Designing a nanobody against Dnd system-associated protein 4 from Bacillaceae

Target sequence: MSLGNRIYVRKKYIDIYRELRTDKPSSPRIFTENKDLFVLCSTIGFKFGKRNELKNTEMLLWSGTLDEHQDTILKAIAVKSSDEQNLSILDDQEKVYRIAEQYADKGMEILIVEIFQPYIKEQEDGTLTIVYNEKADLLKQLIYYVDSMNEEISPFE

Starting nanobody, numbered sequentially along the chain: QVQLQESGGGLVQAGGSLTLSCAVSGLTDSTKQIGWFRQAPGKEREFVAAIILFIGATYYTDSVKGRFTISRDNAKNTVFLQMNSLKPEDTAVYYCAASTRLPRFGRFRLEDYDYWGQGTQVTVSS

Computed backbone of the complex, before any changes:
């Protein structure tokens, strides 16, 4: 398995990624792997937000774990966000993922505000975690949100 | 009942800085966000910045990002708008506003804000 680049997220959010991929005694996990939520966050941030600068980060995953479709999405985001949409950015793989991290941070922020807020708990060290039970409709809310954002017009170019 | 009172407006030269304050009373758990809007003469009121009270997340319109900072004090009675690198186009009446609604798709709509202050004038001379 190729290692690739390290992909980082804001340390404040790392336990949200962890909790949403963890099976609970009364509820199955929502995401199979960290990369699945990361790519969703990158897409949301790109569609509805601006890039956030990252500080105080933690490694979440290796880029070599992304499947071909996921990696293509992140590359497309990098091209669309670059000056004049220049394909030469693809020659700098690390920059592709640094851009993805910045959009994923905005996307997670949007999800926390718009979807996760009823489930968020702030921990003593200032990091966030998510608490839900087997009857939580969080997955249904996420599916609805994704369906709804596909109907929103996004500027290209 | 939520009540909002702005202060800190005034005349400043381009490139200067100003801090606006919004004194807030009557907050309940239903209050989700505090925002700043502005209205230049002959223009519609527009979104400037917002802070989500539950998690402290901050949002800015593009024209002020990197120059303006919204924050909240430790007592949670006051919301601030620090305005740096001011430009003549920042001249407007600035309003503090409160909403019981969350944004949708990262957008902050004027019609979602139910409580407004009276406004404070900011004038940036060239």
């Amino acid at each position: 398995m190729s290692l690739g680049n390290r992909i980082y997220v804001r340390k404040k959010y790392i336990d949200i990624y962890r909790e949403l991929r963890t099976d609970k005694p009364s509820s199955p996990r929502i995401f199979t792997e960290n990369k699945d939520l990361f790519v969703l966050c990158s897409t949301i941030g790109f569609k509805f937000g601006k890039r956030n600068e990252l500080k105080n980060t933690e490694m979440l995953l290796w880029s070599g774990t992304l499947d071909e479709h996921q990696d293509t999405i992140l590359k497309a985001i990098a091209v669309k966000s670059s000056d004049e949409q220049n394909l030469s950015i693809l020659d700098d793989q690390e920059k592709v993922y640094r851009i993805a991290e910045q959009y994923a941070d905005k996307g997670m922020e949007i999800l926390i505000v718009e979807i996760f807020q009823p489930y968020i708990k702030e921990q003593e060290d200032g990091t966030l975690t998510i608490v839900y039970n087997e009857k939580a409709d969080l997955l249904k809310q996420l599916i609805y949100y994704v369906d709804s954002m596909n109907e929103e017009i996004s500027p290209f170019e | 009942q939520v009540q909002l009172q702005e202060s800190g407006g005034g005349l400043v030269q381009a490139g200067g800085s100003l801090t606006l304050s919004c004194a807030v009373s009557g907050l309940t758990d239903s209050t989700k966000q505090i925002g700043w809007f502005r209205q230049a003469p002959g223009k519609e009121r527009e979104f400037v910045a917002a802070i989500i009270l539950f998690i402290g997340a901050t949002y800015y319109t593009d024209s002020v990002k990197g120059r303006f900072t919204i924050s909240r004090d430790n007592a949670k009675n006051t919301v601030f708008l620090q305005m740096n690198s001011l430009k003549p186009e920042d001249t407007a009446v600035y309003y503090c506003a409160a909403s019981t609604r969350l944004p949708r798709f990262g957008r902050f709509r004027l019609e979602d804000y139910d409580y407004w202050g009276q406004g404070t004038q900011v004038t940036v001379s060239s």

All structures and effects described here are computed, and none has been confirmed by experiment.

Is F54T/A57H an upgrade? No, it is predicted to be more of a sidegrade, and the starting design remains the current lead. In the binder's CDR2, Phe54 rests against target Gln117 and Ile120, whereas threonine hydrogen-bonds to Gln117 and loses Ile120. Binder Ala57 touches target Glu109; histidine adds a hydrogen bond there and reaches Val113. The new contacts may offset the lost hydrophobic one.

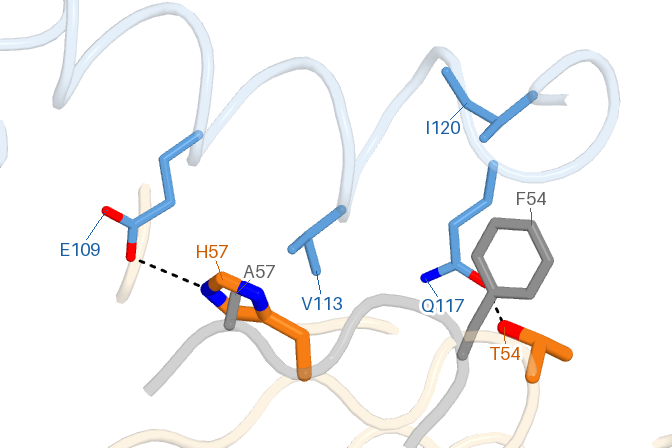
F54T/A57H, with old side chains in gray, new ones in orange, and target Glu109, Val113, Gln117 and Ile120 in blue. These views use one predicted model apiece and draw its polar contacts as dashes; the text goes by what most predictions agree on, which may be fewer bonds.

How does I55R affect the binder's recognition of the target? Predicted recognition suffers badly. Binder Ile55, in CDR2, lies against Ile112 on a target helix, and with arginine the candidate cannot be placed reliably. A long, charged side chain is probably a poor partner for this hydrophobic spot.

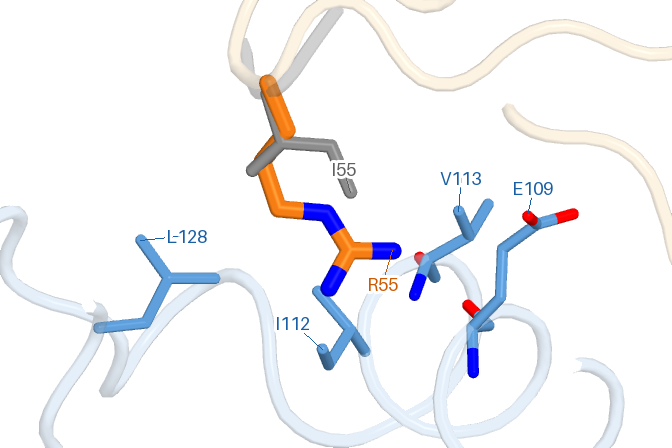
I55R laid onto the earlier design's pose, near target Glu109, Ile112, Val113 and Leu128.

Does the F54G/L102H candidate gain or lose affinity compared with the current lead? It is predicted to lose affinity. Binder Phe54 and CDR3 Leu102 both touch target Gln117, with Phe54 also covering Ile120. Glycine removes one side chain and histidine makes the other more polar. The resulting pose is uncertain, and either change could be responsible.

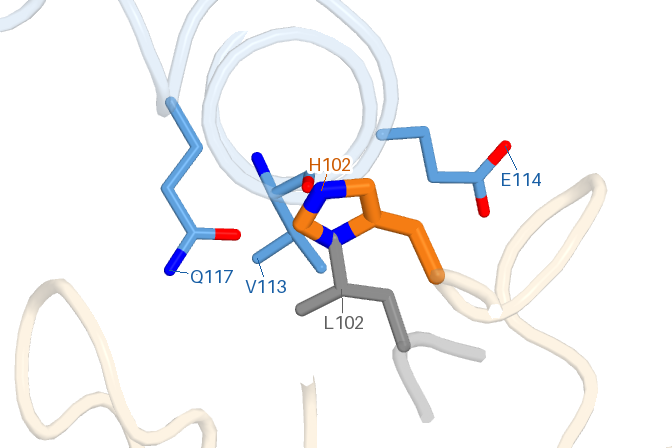
L102H beside target Val113, Glu114 and Gln117.

Does Y59L weaken the interaction between binder and target? Yes, the modelled interaction weakens. Binder Tyr59, in CDR2, hydrogen-bonds to target Glu109 and leans on both that residue and Val113. Leucine is shorter and has no hydroxyl to offer the carboxylate, which may be why no dependable pose emerges.

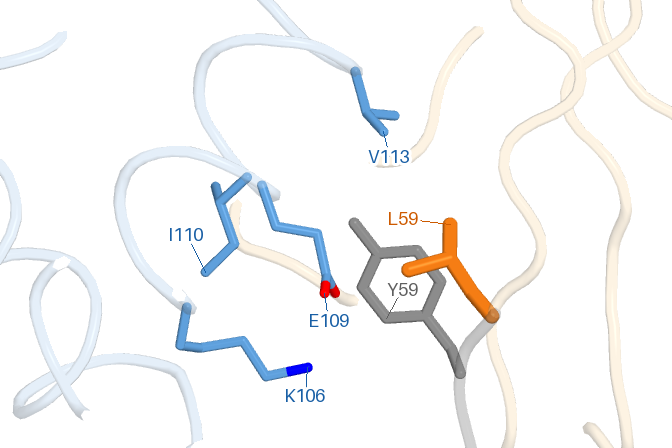
Y59L with target Lys106, Glu109, Ile110 and Val113.

Would you expect A57Y/F105W to destabilise the complex? Yes, it is likely to be greatly destabilised. Binder Ala57 sits against target Glu109, while Phe105 in CDR3 nestles among target Phe48, Tyr145, Ser148, Met149 and Glu152, its backbone hydrogen-bonded to Glu114. Both changes add bulk, so crowding is plausible, but the candidate's placement is too uncertain to show where.

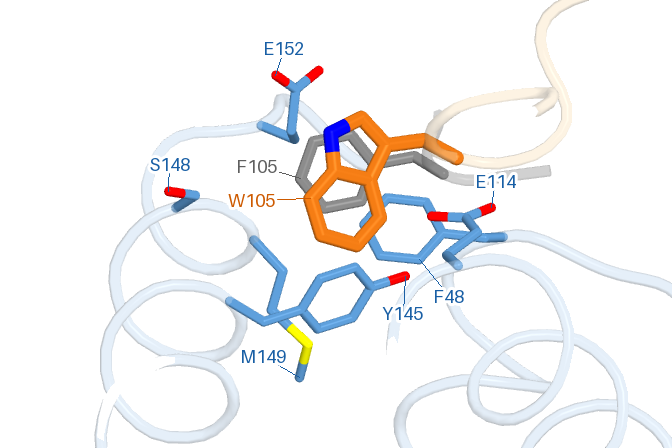
F105W laid onto the earlier design's pose, among target Phe48, Glu114, Tyr145, Ser148, Met149 and Glu152.

Is F54L/G56D favourable or unfavourable for binding? It is predicted to be favourable and becomes the current lead. Binder Leu54 keeps phenylalanine's contacts with target Gln117 and Ile120, so an aromatic ring seems unnecessary. Its CDR2 neighbour at 56 has no consistent contact as glycine or aspartate. Elsewhere, binder Leu102 gains target Glu114, and framework Asp62 loses its salt bridge to target Lys50. Neither change can be credited alone.

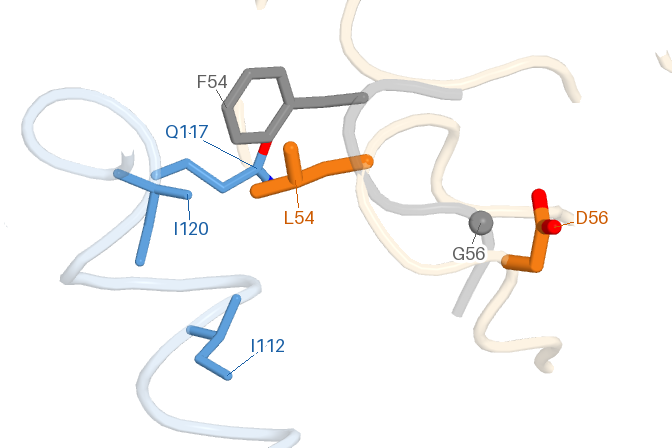
F54L/G56D near target Ile112, Gln117 and Ile120.

Is I52V an upgrade? Yes, a predicted upgrade, and it is carried into the current lead. Binder position 52, in CDR2, touches target Val113 as either isoleucine or valine. The slightly smaller side chain may settle more comfortably against the helix, though the contacts themselves do not explain the gain.

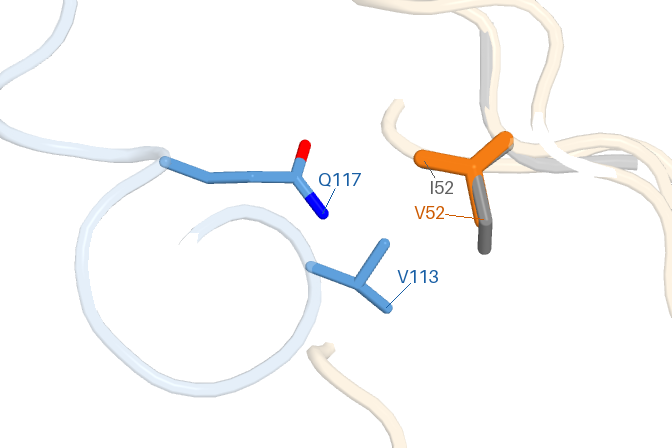
I52V beside target Val113 and Gln117.

What does K32D/L54F do to recognition of the target? Recognition suffers severely in the prediction, which finds no trustworthy pose. Binder Lys32, in CDR1, only grazes target Gln117, and Leu54 meets Gln117 and Ile120. Phenylalanine was accommodated at 54 in the starting design, so suspicion falls more on the shortening and charge reversal at 32, although that change is not tested alone.

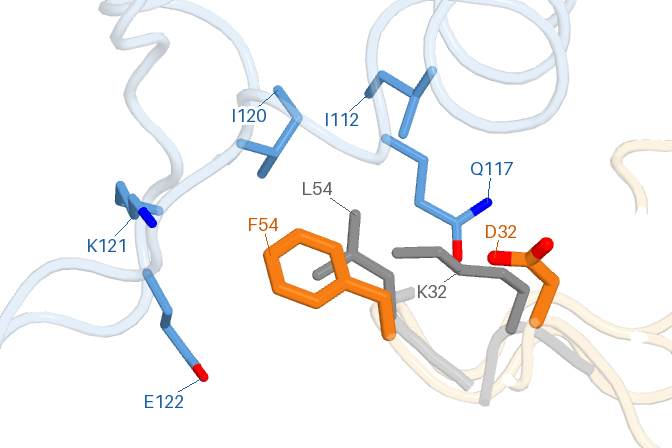
K32D/L54F with target Ile112, Gln117, Ile120, Lys121 and Glu122.

Does I55S/R107L gain or lose affinity relative to the current lead? It loses a great deal of predicted affinity, and its pose is unresolved. Binder Ile55 covers target Ile112, and CDR3 Arg107 forms a salt bridge with target Glu152. Serine offers little hydrophobic surface and leucine cannot pair with an acid, so either or both may contribute.

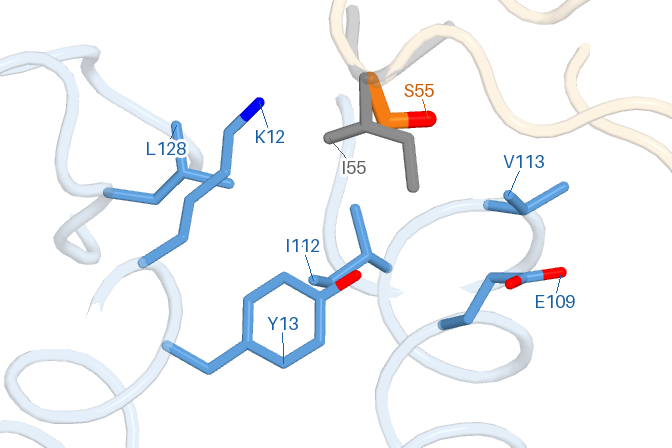
I55S laid onto the earlier design's pose, near target Tyr13, Glu109, Ile112, Val113 and Leu128.

Does Y59E weaken the interaction? Yes, it is predicted to. Binder Glu59 forms salt bridges with target Lys50 and Lys106, but it gives up tyrosine's hydrogen bond to target Glu109 and brings a negative charge close to that acid. Among other shifts, binder Leu102 loses target Pro118. Together with Y59L, this suggests that the position benefits from a hydrogen-bond donor for Glu109.

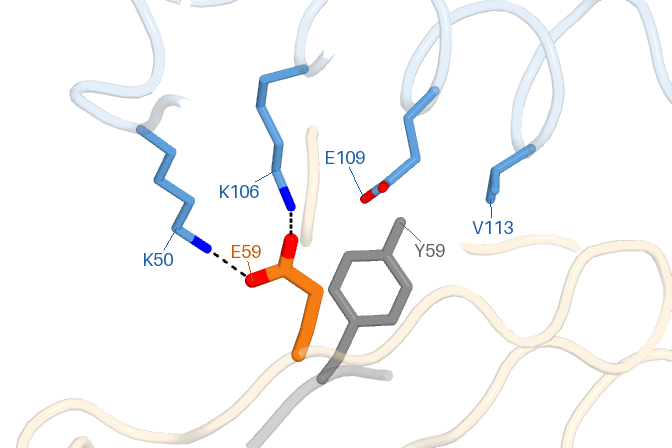
Y59E among target Lys50, Lys106, Glu109 and Val113.

Would you expect L102V to destabilise the complex? Yes, destabilisation is likely. Binder Leu102 spans target Glu114, Gln117 and Pro118, while the shorter valine touches Val113 and Glu114 instead. Binder Ile55 gains target Val113 and Arg104 gains a hydrogen bond to target Ser148, but these apparently do not compensate for the poorer fit along the helix.

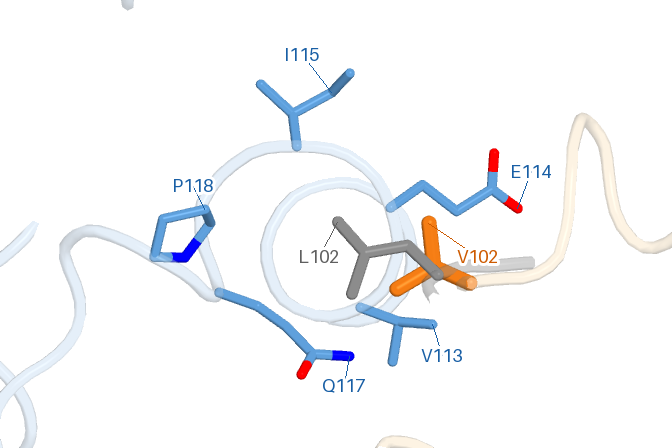
L102V beside target Val113, Glu114, Gln117 and Pro118.

Is L102I favourable or unfavourable for binding? It is computed to be strongly unfavourable. Binder Ile102 retains target Glu114, Gln117 and Pro118, and binder Ile55 adds target Val113, so the contacts do not account for the drop. Isoleucine and valine both branch next to the backbone, a shape this part of CDR3 may tolerate poorly.

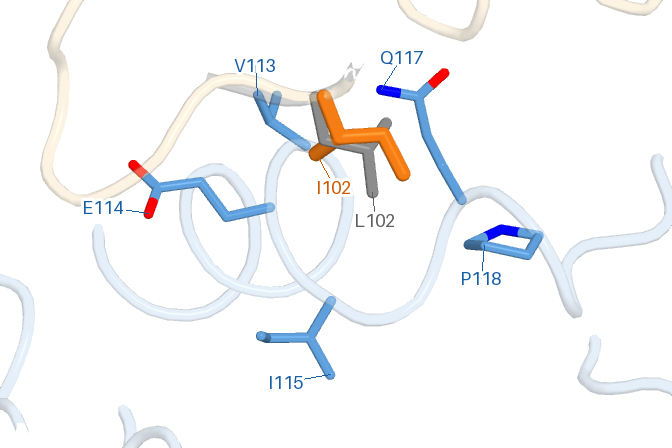
L102I beside target Val113, Glu114, Gln117 and Pro118.

Is L54G/F105R an upgrade? No, it is a large predicted downgrade, with no convincing placement on the target. Glycine strips away the binder side chain that meets target Gln117 and Ile120. Arginine replaces the binder's Phe105 ring with a charged group beside target Tyr145 and Met149. Both remove hydrophobic surface, and their effects cannot be separated.

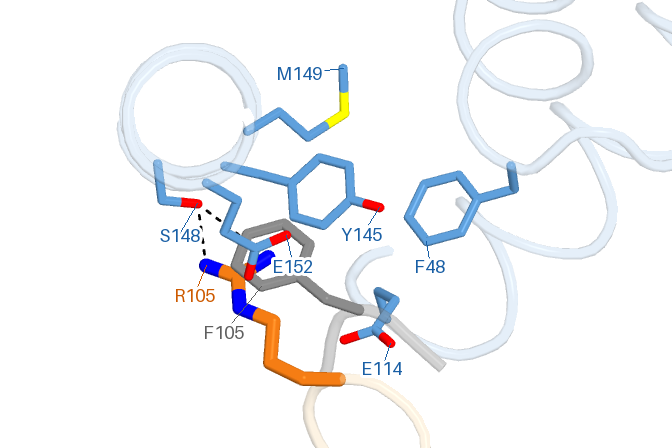
F105R with target Phe48, Glu114, Tyr145, Ser148, Met149 and Glu152.

How does G106A affect recognition of the target? Modelled recognition suffers. This CDR3 position keeps its backbone hydrogen bond to target Glu114, but the added methyl finds no new partner. Binder Ile55 picks up target Val113, while Tyr59 loses its bond to target Glu109 and Leu102 slips off target Pro118. Alanine may disturb the loop without reaching anything that repays the cost.

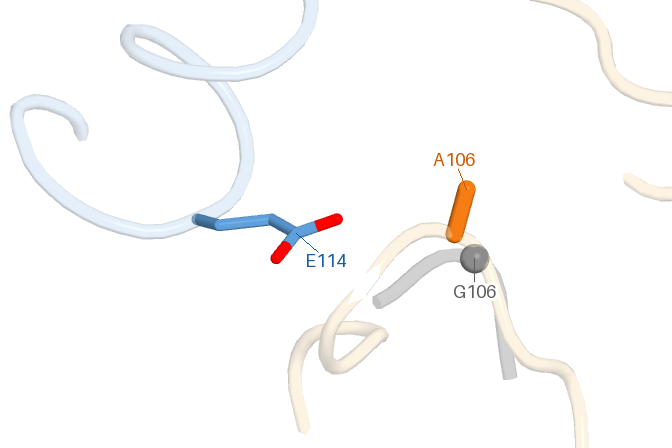
G106A next to target Glu114.

Does K32R/G106L gain or lose affinity against the current lead? It gains a great deal of predicted affinity and takes over as the current lead. Binder Arg32 rests properly against target Gln117, which lysine only brushed. Binder Leu106 preserves the backbone bond to target Glu114 and extends to Phe48, Lys50 and Ile110, a largely hydrophobic patch that alanine did not reach. Binder Arg104 also hydrogen-bonds to target Ser148, and Phe105 adds target Ile153. Both changes may contribute.

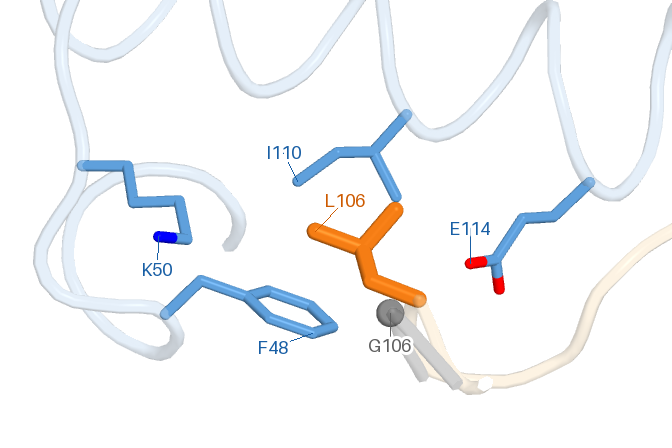
G106L among target Phe48, Lys50, Ile110 and Glu114.

Does R32Q weaken the interaction? Yes, the predicted interaction is much weaker. Binder Gln32 makes only glancing contact with target Gln117, and binder Arg104 loses its hydrogen bond to target Ser148. This single change shows that arginine matters in the modelled lead, perhaps through its reach and broad, charged tip.

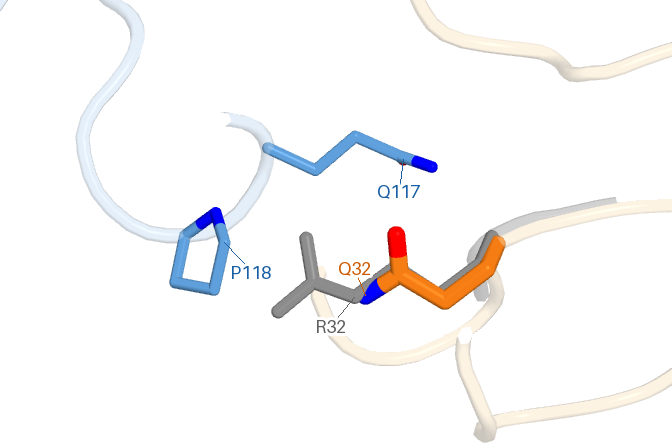
R32Q near target Gln117 and Pro118.

Would you expect R32E/L106F to destabilise the complex? Yes, severe destabilisation is likely, and the pose becomes unreliable. Glutamate reverses the charge of binder Arg32 beside target Gln117. Phenylalanine puts a rigid ring where binder Leu106 fits against target Phe48, Lys50 and Ile110. Replacing Arg32 was already costly with glutamine, so this candidate says little about the ring itself.

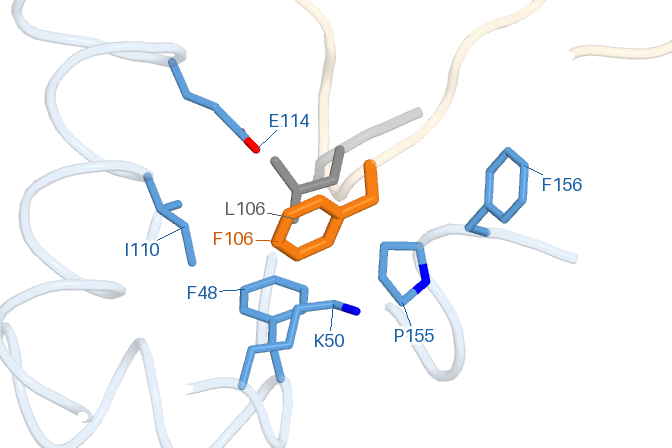
L106F with target Phe48, Lys50, Ile110, Glu114, Pro155 and Phe156.

Is L102Y/P103R favourable or unfavourable for binding? It is predicted to be very unfavourable. Binder Tyr102 keeps target Pro118 but loses Glu114 and Gln117, and Arg103 has no lasting contact where proline met target Val113. Binder Ile55 gains target Glu109, but Leu54, Arg104 and Phe105 lose target Gln117, Ser148 and Phe48, respectively. Extra bulk and the loss of proline's rigidity may reshape CDR3.

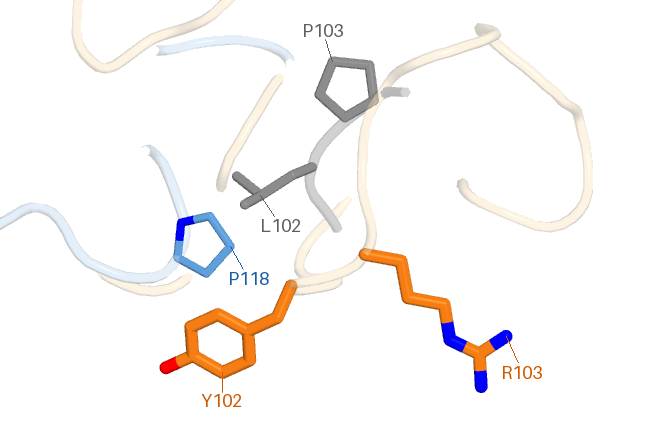
L102Y/P103R near target Pro118, with the old binder laid onto the new pose.

The best design overall carries K32R/I52V/F54L/G56D/G106L. It is predicted to bind far better than the starting nanobody, with a confidently modelled interface.

Final sequence: QVQLQESGGGLVQAGGSLTLSCAVSGLTDSTRQIGWFRQAPGKEREFVAAIVLLIDATYYTDSVKGRFTISRDNAKNTVFLQMNSLKPEDTAVYYCAASTRLPRFLRFRLEDYDYWGQGTQVTVSS

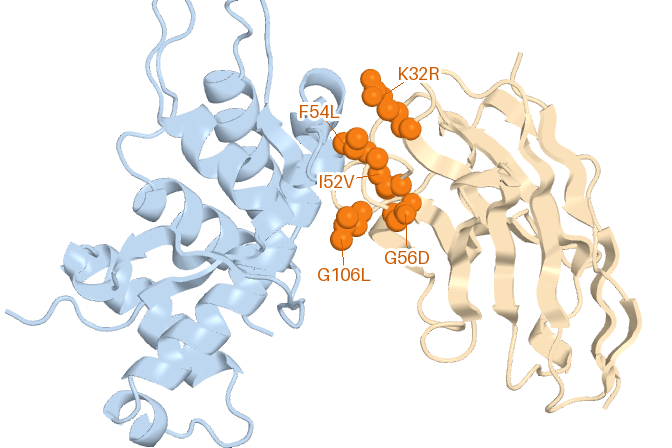
The whole final complex, with the target in pale blue, the binder in pale orange and side chains that differ from the start as orange spheres.

Against this target, the predictions favour mostly hydrophobic side chains along the helix running from Glu109 to Pro118. On the binder, that means Val52 and Pro103 against target Val113, Ile55 against Ile112, and Leu54 against Gln117 and the nearby Ile120. Binder position 102 prefers leucine for spanning target Glu114, Gln117 and Pro118, and position 32 does best with arginine against Gln117.

The predictions also favour a binder CDR3 that sets Phe105 among target Phe48, Tyr145, Met149 and Ile153, and Leu106 against target Phe48, Lys50 and Ile110, with both backbones bonded to target Glu114. Polar contacts complete the interface: binder Tyr59 with target Glu109, binder Arg104 with target Ser148, and binder Arg107 with target Glu152.

In the binder, the predictions argue against arginine at 55, leucine or glutamate at 59, valine or isoleucine at 102, alanine at 106 and glutamine at 32. Acids at 32, glycine at 54 and replacements of Pro103, Phe105 or Arg107 also look risky, although they were tried only alongside other changes.